Q: How does a small helical binder cover a greasy surface bordered by charges? That is the problem at this site on the protein GrpE, whose helices present leucine, valine and methionine beside glutamate, lysine and arginine.

The target sequence: MSKAKNGPANGAVKPAETLAEGGAEAAQTGQEPAPDYLDQLLRLKAEFENFRKRVDREKPEFFKLGKVEVLAKLLPLYDLMQRAHHEVQSAHNDTPLAKGMEGIFKEFEKLFKEEGVVVMEPAGKPFDALRHEVFGTVDRDDCEEGCVVDVLQNGFLLQDRVLRTAKVRIARKPKKEDGPGVAGPEVKI

The starting minibinder, 65 residues long: SITKTKLITTIIVVIIIKITIKVFSKIVESTKSKKTKKKLEEILKELYQLLRKNEKKVRELKKQL

Here is the predicted structure of the unmutated complex.
């Protein structure tokens, strides 16, 4: 393991070192006019510190990016596991294997929650174009037009970030012309 | 690099899918209800499709390196 603490800029490069410098040699090299090495050193030190701060700042972002990417790639798997869990529950399967699968799925949900992943619950709420994607409409006259009726594919949030939009169907009121002003039989058959 | 990060994350996903398939295959084999077993077999087919998609992605990413 290299010790770069002080940087061996002062010649402390070796572990057990005798810095028997070629001092006579260095003193005998016929020196050029000495540039201002202090100023050059200060500039280099500042540049190195700026670079190190940038790397330190970017390191946490690399870990976060990797986490987000893995979680996003796992969402199709989560969908399939949720469907399987639903099928086992609907069959009222109480075998040890089915109970084990339910436990594993719940631990998977818990892991997602601990990482900050939340499943959207858009049904019954107004459509939100930032979080939802329309995949169809359902003719309904018992709710407001544009409300989410059901969810075809779950959407997910990571904290405040949309990890994947929810695919939904929204309500549309049926078009009918049977207003009160039409008192009588149908206009056409 | 971004490509190496995508490769590593995709490999991790492939491993997770393979483990999931092994577990689900045992659940399908132990399921006695024909209706439920058929629905679980459909899910297992989709798991294999997801695996193949990600394995293809791994191969594509390796060619970029």
């Amino acid at each position: 393991m290299s010790k770069a603490k002080n940087g061996p800029a002062n010649g402390a490069v070796k572990p057990a070192e005798t810095l028997a410098e070629g001092g006579a040699e260095a003193a005998q090299t016929g020196q050029e006019p000495a540039p201002d090495y202090l100023d050059q050193l200060l500039r280099l030190k500042a540049e190195f510190e700026n670079f190190r701060k940038r790397v330190d700042r970017e390191k946490p972002e690399f870990f976060k990016l990797g986490k987000v990417e893995v979680l996003a790639k796992l969402l199709p798997l989560y969908d399939l596991m949720q469907r399987a869990h639903h099928e086992v529950q609907s069959a009222h399967n109480d075998t040890p294997l089915a109970k084990g699968m339910e436990g594993i799925f719940k631990e998977f949900e818990k892991l997602f929650k601990e990482e900050g992943v939340v499943v959207m619950e858009p049904a019954g709420k107004p459509f939100d174009a930032l979080r939802h994607e329309v995949f169809g409409t359902v003719d309904r006259d018992d709710c407001e037009e544009g409300c989410v009726v059901d969810v075809l594919q779950n959407g997910f949030l990571l904290q405040d970030r949309v990890l994947r939009t929810a695919k939904v169907r929204i309500a549309r009121k049926p078009k009918k012309e049977d207003g009160p002003g039409v008192a009588g039989p149908e206009v056409k058959i | 690099s971004i490509t190496k990060t995508k490769l590593i994350t995709t490999i991790i996903v492939v491993i997770i899918i393979k483990i999931t398939i092994k577990v689900f295959s045992k659940i399908v084999e132990s399921t006695k209800s024909k209706k439920t077993k058929k629905k679980l077999e459909e899910i297992l087919k989709e798991l294999y499709q997801l695996l193949r998609k990600n394995e293809k992605k791994v191969r594509e990413l390796k060619k970029q390196l």

A: The binder lays two helices against it. In helix 1, V13, I16, T20, F24 and I27 follow the target from K73 to M101. In helix 2, L40, I43, L47 and L50 cover the target from P76 to V88, while binder K39 and E46 form salt bridges with target E87 and R83. All structures and outcomes here are computed predictions, not verified by measurement.

Q: With the start as our reference, the design to beat, what does K26N/L50I do?

A: It ranks lower. In the reference, binder K26 grazes target L97, and L50 rests against target P76 and L77. The variant cannot be placed reliably, so there are no new contacts to show which mutation is responsible.

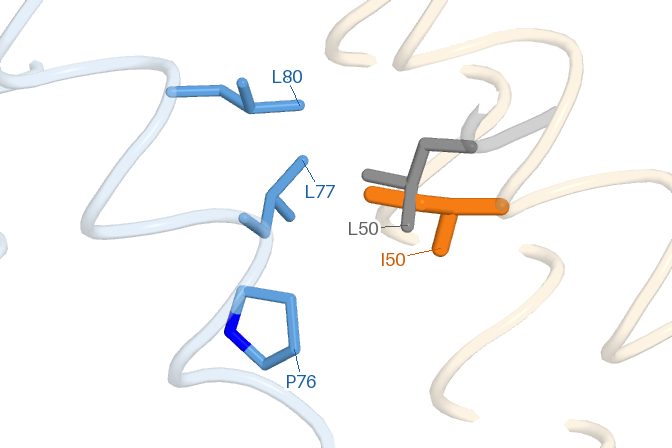
Binder mutation L50I beside target P76, L77 and L80, with the old side chain gray, the new one orange and target residues blue. In every panel, a dashed line is a polar contact in that particular model; the description keeps to bonds found in a majority of the models.

Q: How does T9I/E46I fare?

A: This is a poorer predicted binder, with no dependable pose. Beforehand, binder T9 meets target G66, E69 and V70, while E46 lies against target L80 and pairs with R83. Isoleucine cannot form that salt bridge, a plausible cost, though T9I may also contribute.

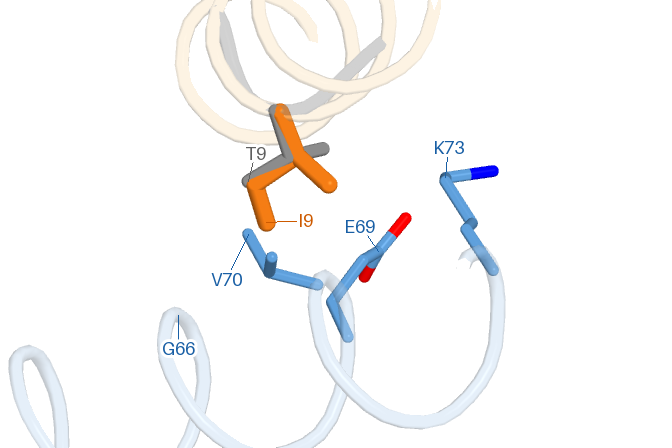
T9I near target G66, E69, V70 and K73, with the variant overlaid on the earlier pose.

Q: What about reversing a charge in helix 2 with K57E?

A: It ranks higher and becomes the reference. The lysine has no stable partner, whereas glutamate forms a salt bridge with target K73. It also sits near the like charge of target E69, but the attraction apparently outweighs the repulsion.

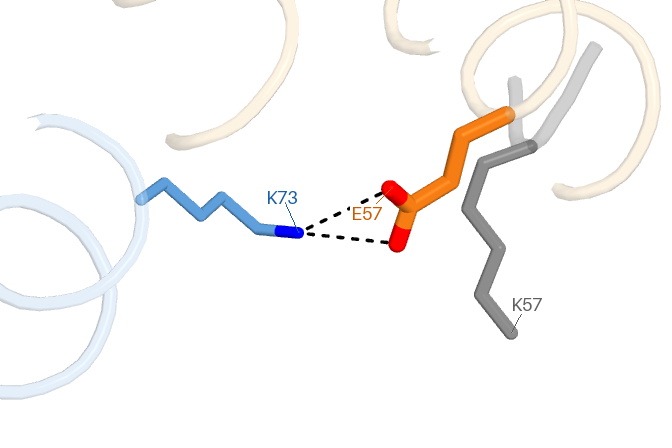
K57E shown with target K73.

Q: And T5V/T9A, early in helix 1?

A: The pair ranks better and joins K57E in the reference. Binder T5 only brushes target G66, but valine, with a methyl in place of the hydroxyl, settles against target F62 and L65. Binder A9 keeps the contact with target E69 and gives up V70. A better hydrophobic match at position 5 may explain the gain, although neither mutation appears alone.

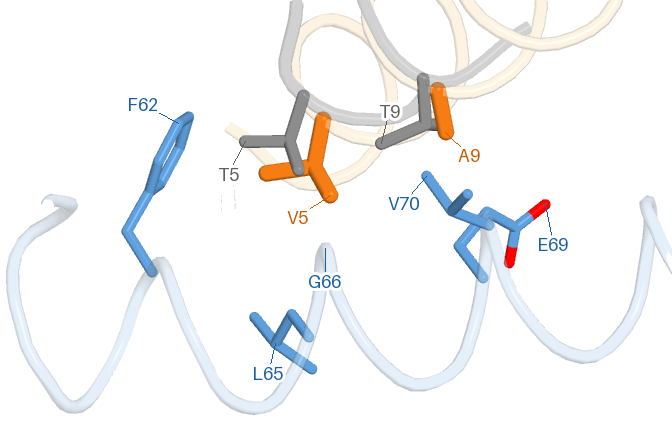
T5V/T9A among target F62, L65, G66, E69 and V70, with the old binder overlaid on the new pose.

Q: What happens with S30K/L47R?

A: It ranks far lower. Binder K30 makes fuller contact with target L97 than serine does, and R47 keeps target L80 while adding M81. Elsewhere, binder L40 gains target E87, and binder T20 loses target L77. The likely cost is placing arginine's charge among nonpolar side chains, though the trial does not separate the mutations.

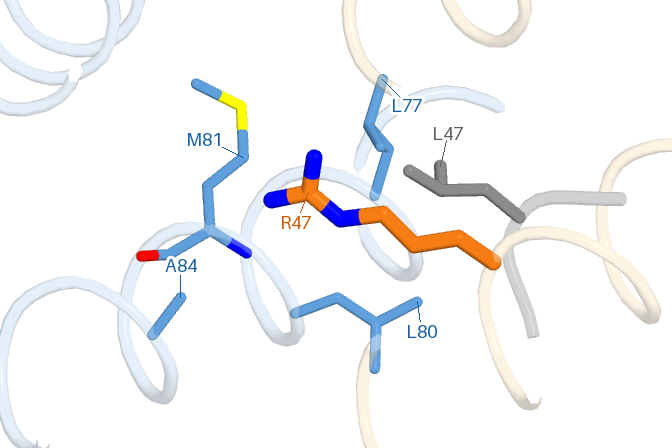
L47R beside target L77, L80, M81 and A84.

Q: Does K22T in helix 1 matter?

A: It is predicted to be harmless, but brings no gain and is not kept. Binder K22 only skims target Q40, and threonine finds no lasting partner. Binder K26 picks up target L97, and binder L40 trades target A84 for E87, with little net effect.

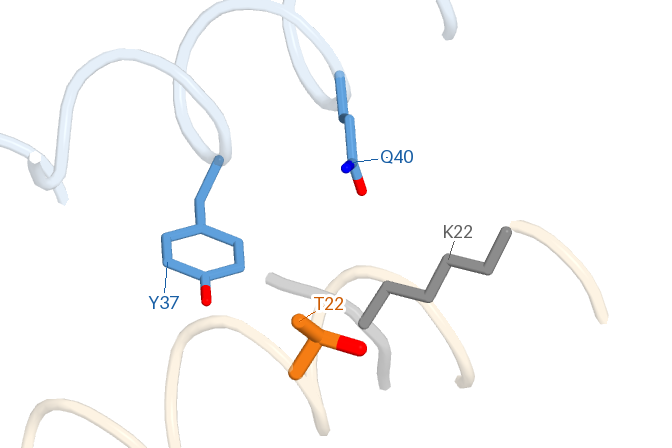
K22T near target Y37 and Q40.

Q: Where does V5N/S30D land?

A: It ranks worse than the reference. Binder N5 retains target F62 but loses L65, while D30, like serine, scarcely reaches target L97. A polar amide probably suits the hydrophobic patch less well than valine, though the aspartate could share the blame.

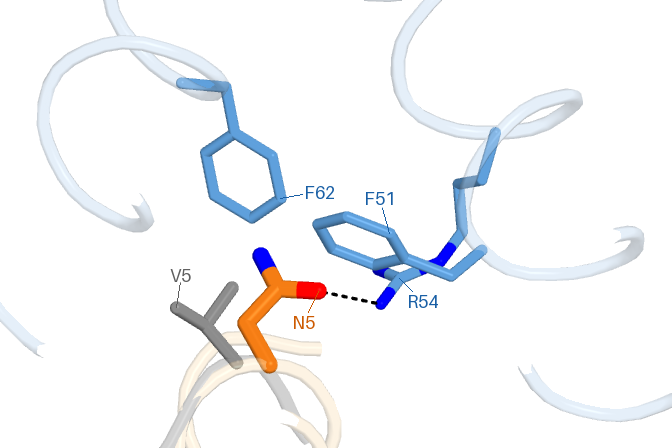
V5N with target F51, R54 and F62, the old binder superimposed on the new pose.

Q: Suppose the mutations are K26L/L50F?

A: Together they are predicted to be harmful. Binder position 26 exchanges its contact with target Y37 for a glancing one with L97. Binder F50 meets target P76 and L77, just as leucine does. The ring may fit less comfortably, but the contacts do not settle the cause.

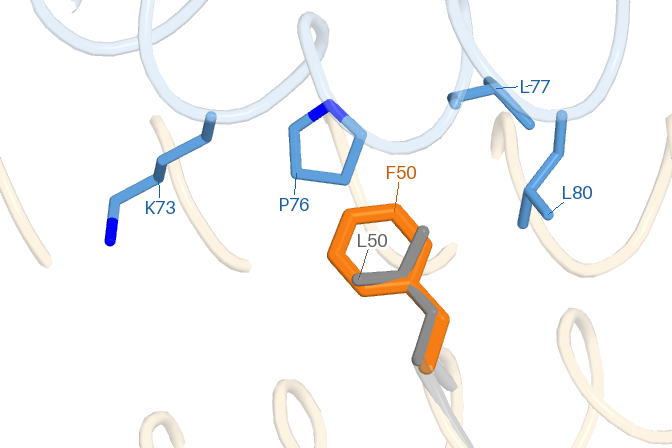
L50F beside target K73, P76, L77 and L80.

Q: What does S30Y do on its own?

A: It ranks about level, so the reference stands. Serine, at the end of helix 1, has only marginal contact with target L97, and tyrosine holds on to nothing consistently. This position seems to contribute little.

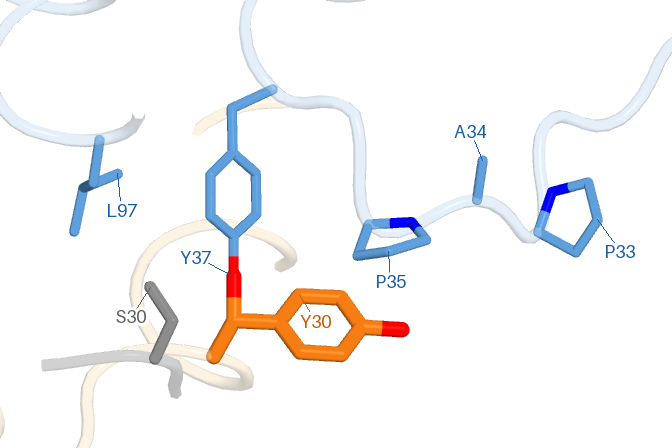
S30Y with target P33, A34, P35, Y37 and L97.

Q: How about V5K/I19V, both in helix 1?

A: That makes a poorer predicted binder. Binder position 5 loses both target F62 and L65, and shortening I19 removes a faint contact with target E47. The first loss looks more important, since charged lysine is a poor match for those nonpolar residues.

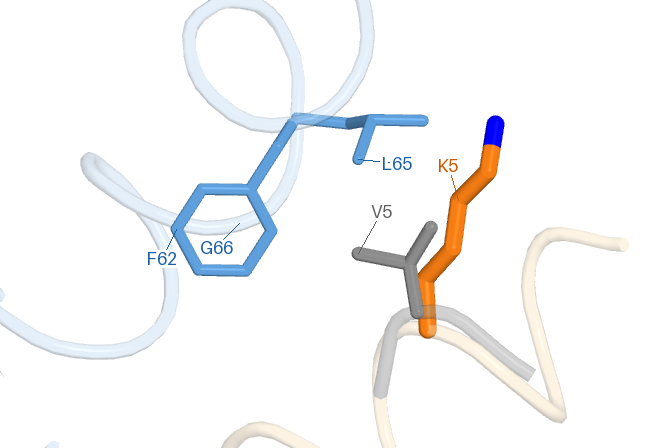
V5K near target F62, L65 and G66.

Q: And I16L/I43E, one in each helix?

A: This variant ranks far worse, and its position on the target is uncertain. In the reference, binder I16 contacts target L74, and I43 nestles among target L80, R83 and A84. Glutamate there would probably bury a charge, even with R83 nearby, but the altered branching at position 16 could matter too.

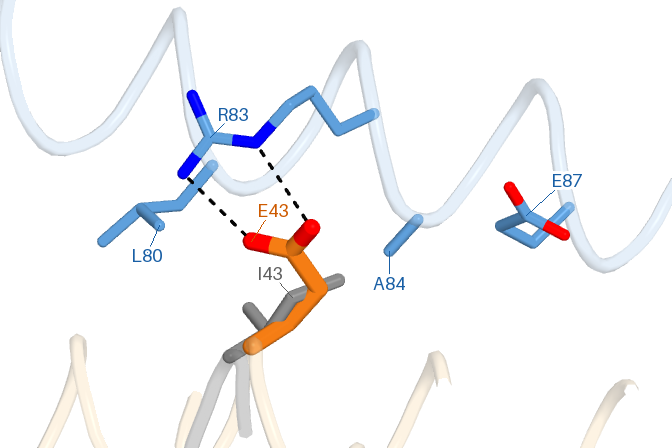
I43E among target L80, R83, A84 and E87.

Q: What comes of the charge reversal E29K?

A: The ranking hardly moves, and the mutation is not carried forward. Neither side chain, late in helix 1, engages the target steadily, which presumably makes the sign of its charge unimportant.

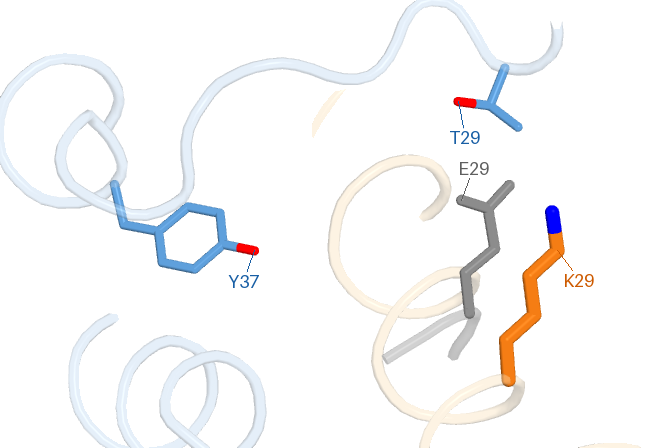
E29K with target T29 and Y37.

Q: How does K26Y compare?

A: It ranks about the same, leaving the reference unchanged. Binder K26 lies against target Y37, while tyrosine has no regular partner. That contact seems dispensable, which hints that position 50 is the source of trouble in K26N/L50I and K26L/L50F.

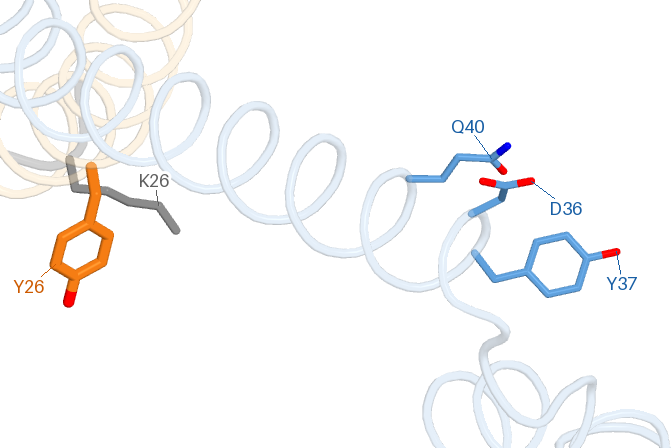
K26Y near target D36, Y37 and Q40.

Q: What is the prediction for V5A/L50M?

A: It is a far poorer predicted binder. Binder A5 still touches target F62 but no longer reaches L65. Binder M50 keeps target P76 and L77 and adds L80. Alanine may be too small, and flexible methionine may fit less snugly than leucine, but their effects cannot be separated.

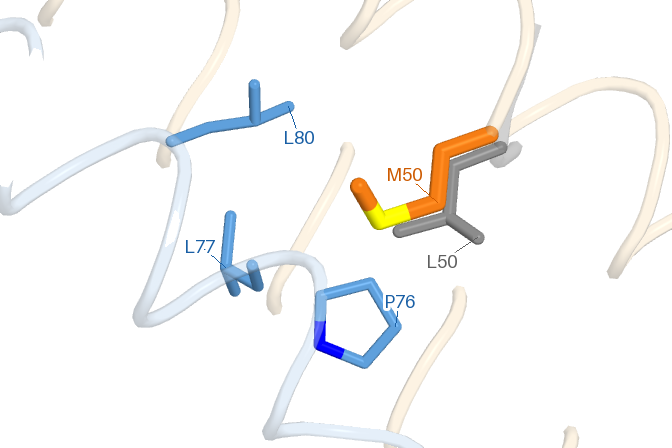
L50M beside target P76, L77 and L80.

Q: Where does V13M/T36V rank?

A: Far lower. Binder M13 adds target L77 to K73 and L74, and V36 adds target E87 to A91. Binder I16 switches from target L74 to L77, binder T10 gains a hydrogen bond to target K73, and binder K26 reaches target L97. The longer methionine may disturb its neighbours, but these contacts do not clearly explain so large a drop.

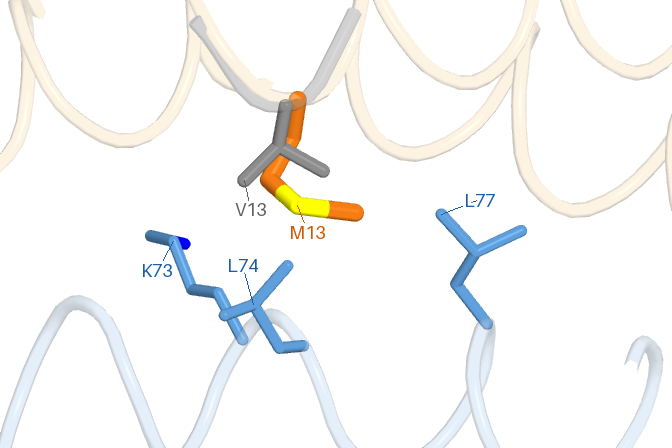
V13M with target K73, L74 and L77, the old binder overlaid on the new pose.

Q: What does V23R/L47A do?

A: It is predicted to be helpful and becomes the reference. Binder V23 only grazes target Q40, whereas arginine lies along target I104 and forms a salt bridge with E107. Alanine at binder position 47 retains just a light touch on target L80. The pose shifts, bringing binder I12, T20 and F24 against target F48, F108 and M81, respectively. The new charge pair, the room left by alanine, or both may favor that seating.

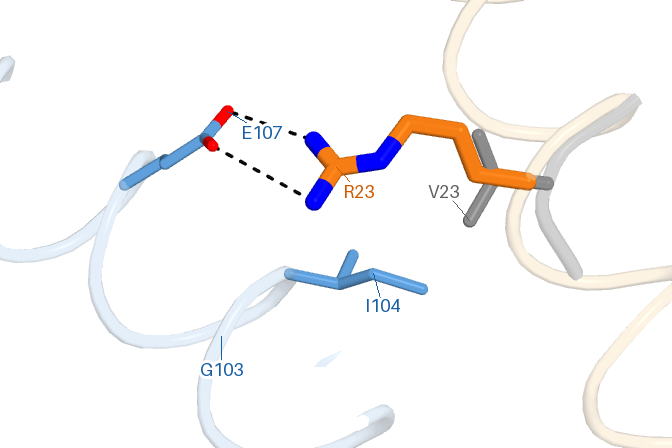
V23R beside target G103, I104 and E107, with the old binder superimposed on the new pose.

Q: Which design is best overall?

A: The one carrying T5V/T9A/V23R/L47A/K57E. It ranks far higher than the start, and its interface is predicted with confidence.

Its sequence: SITKVKLIATIIVVIIIKITIKRFSKIVESTKSKKTKKKLEEILKEAYQLLRKNEKEVRELKKQL

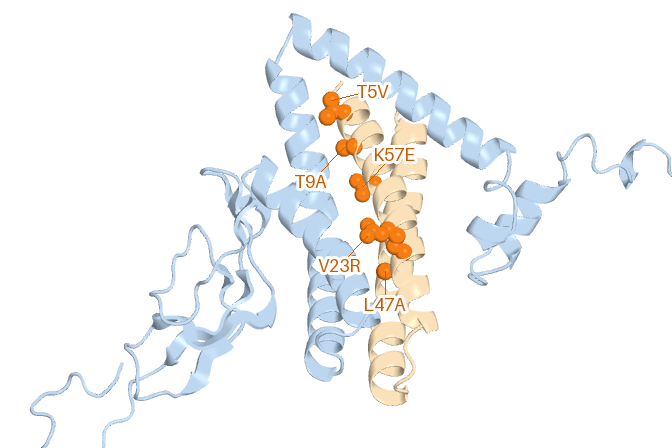
The whole final complex, with the target pale blue, the binder pale orange and side chains that differ from the start as orange spheres.

Q: So what does this target want from a binder?

A: The predictions favor a largely nonpolar face on both helices. Binder I12, V13, I16, T20, F24 and I27 carry it in helix 1, and L40, I43 and L50 in helix 2. Judging from paired mutations, they prefer valine at position 5 and leucine at 50, and accept alanine at 9 and 47. Around that face, they favor charges with partners: binder R23, E46 and E57 opposite target E107, R83 and K73. Binder positions 22, 26, 29 and 30 each tolerate the single mutation tried there.

The changes to avoid, again inferred from pairs, are glutamate at binder position 43, arginine at 47, a polar or undersized side chain at 5, and loss of the salt bridge at 46. Longer or bulkier side chains at 13 and 50 also look unfavorable, even when they reach more of the target.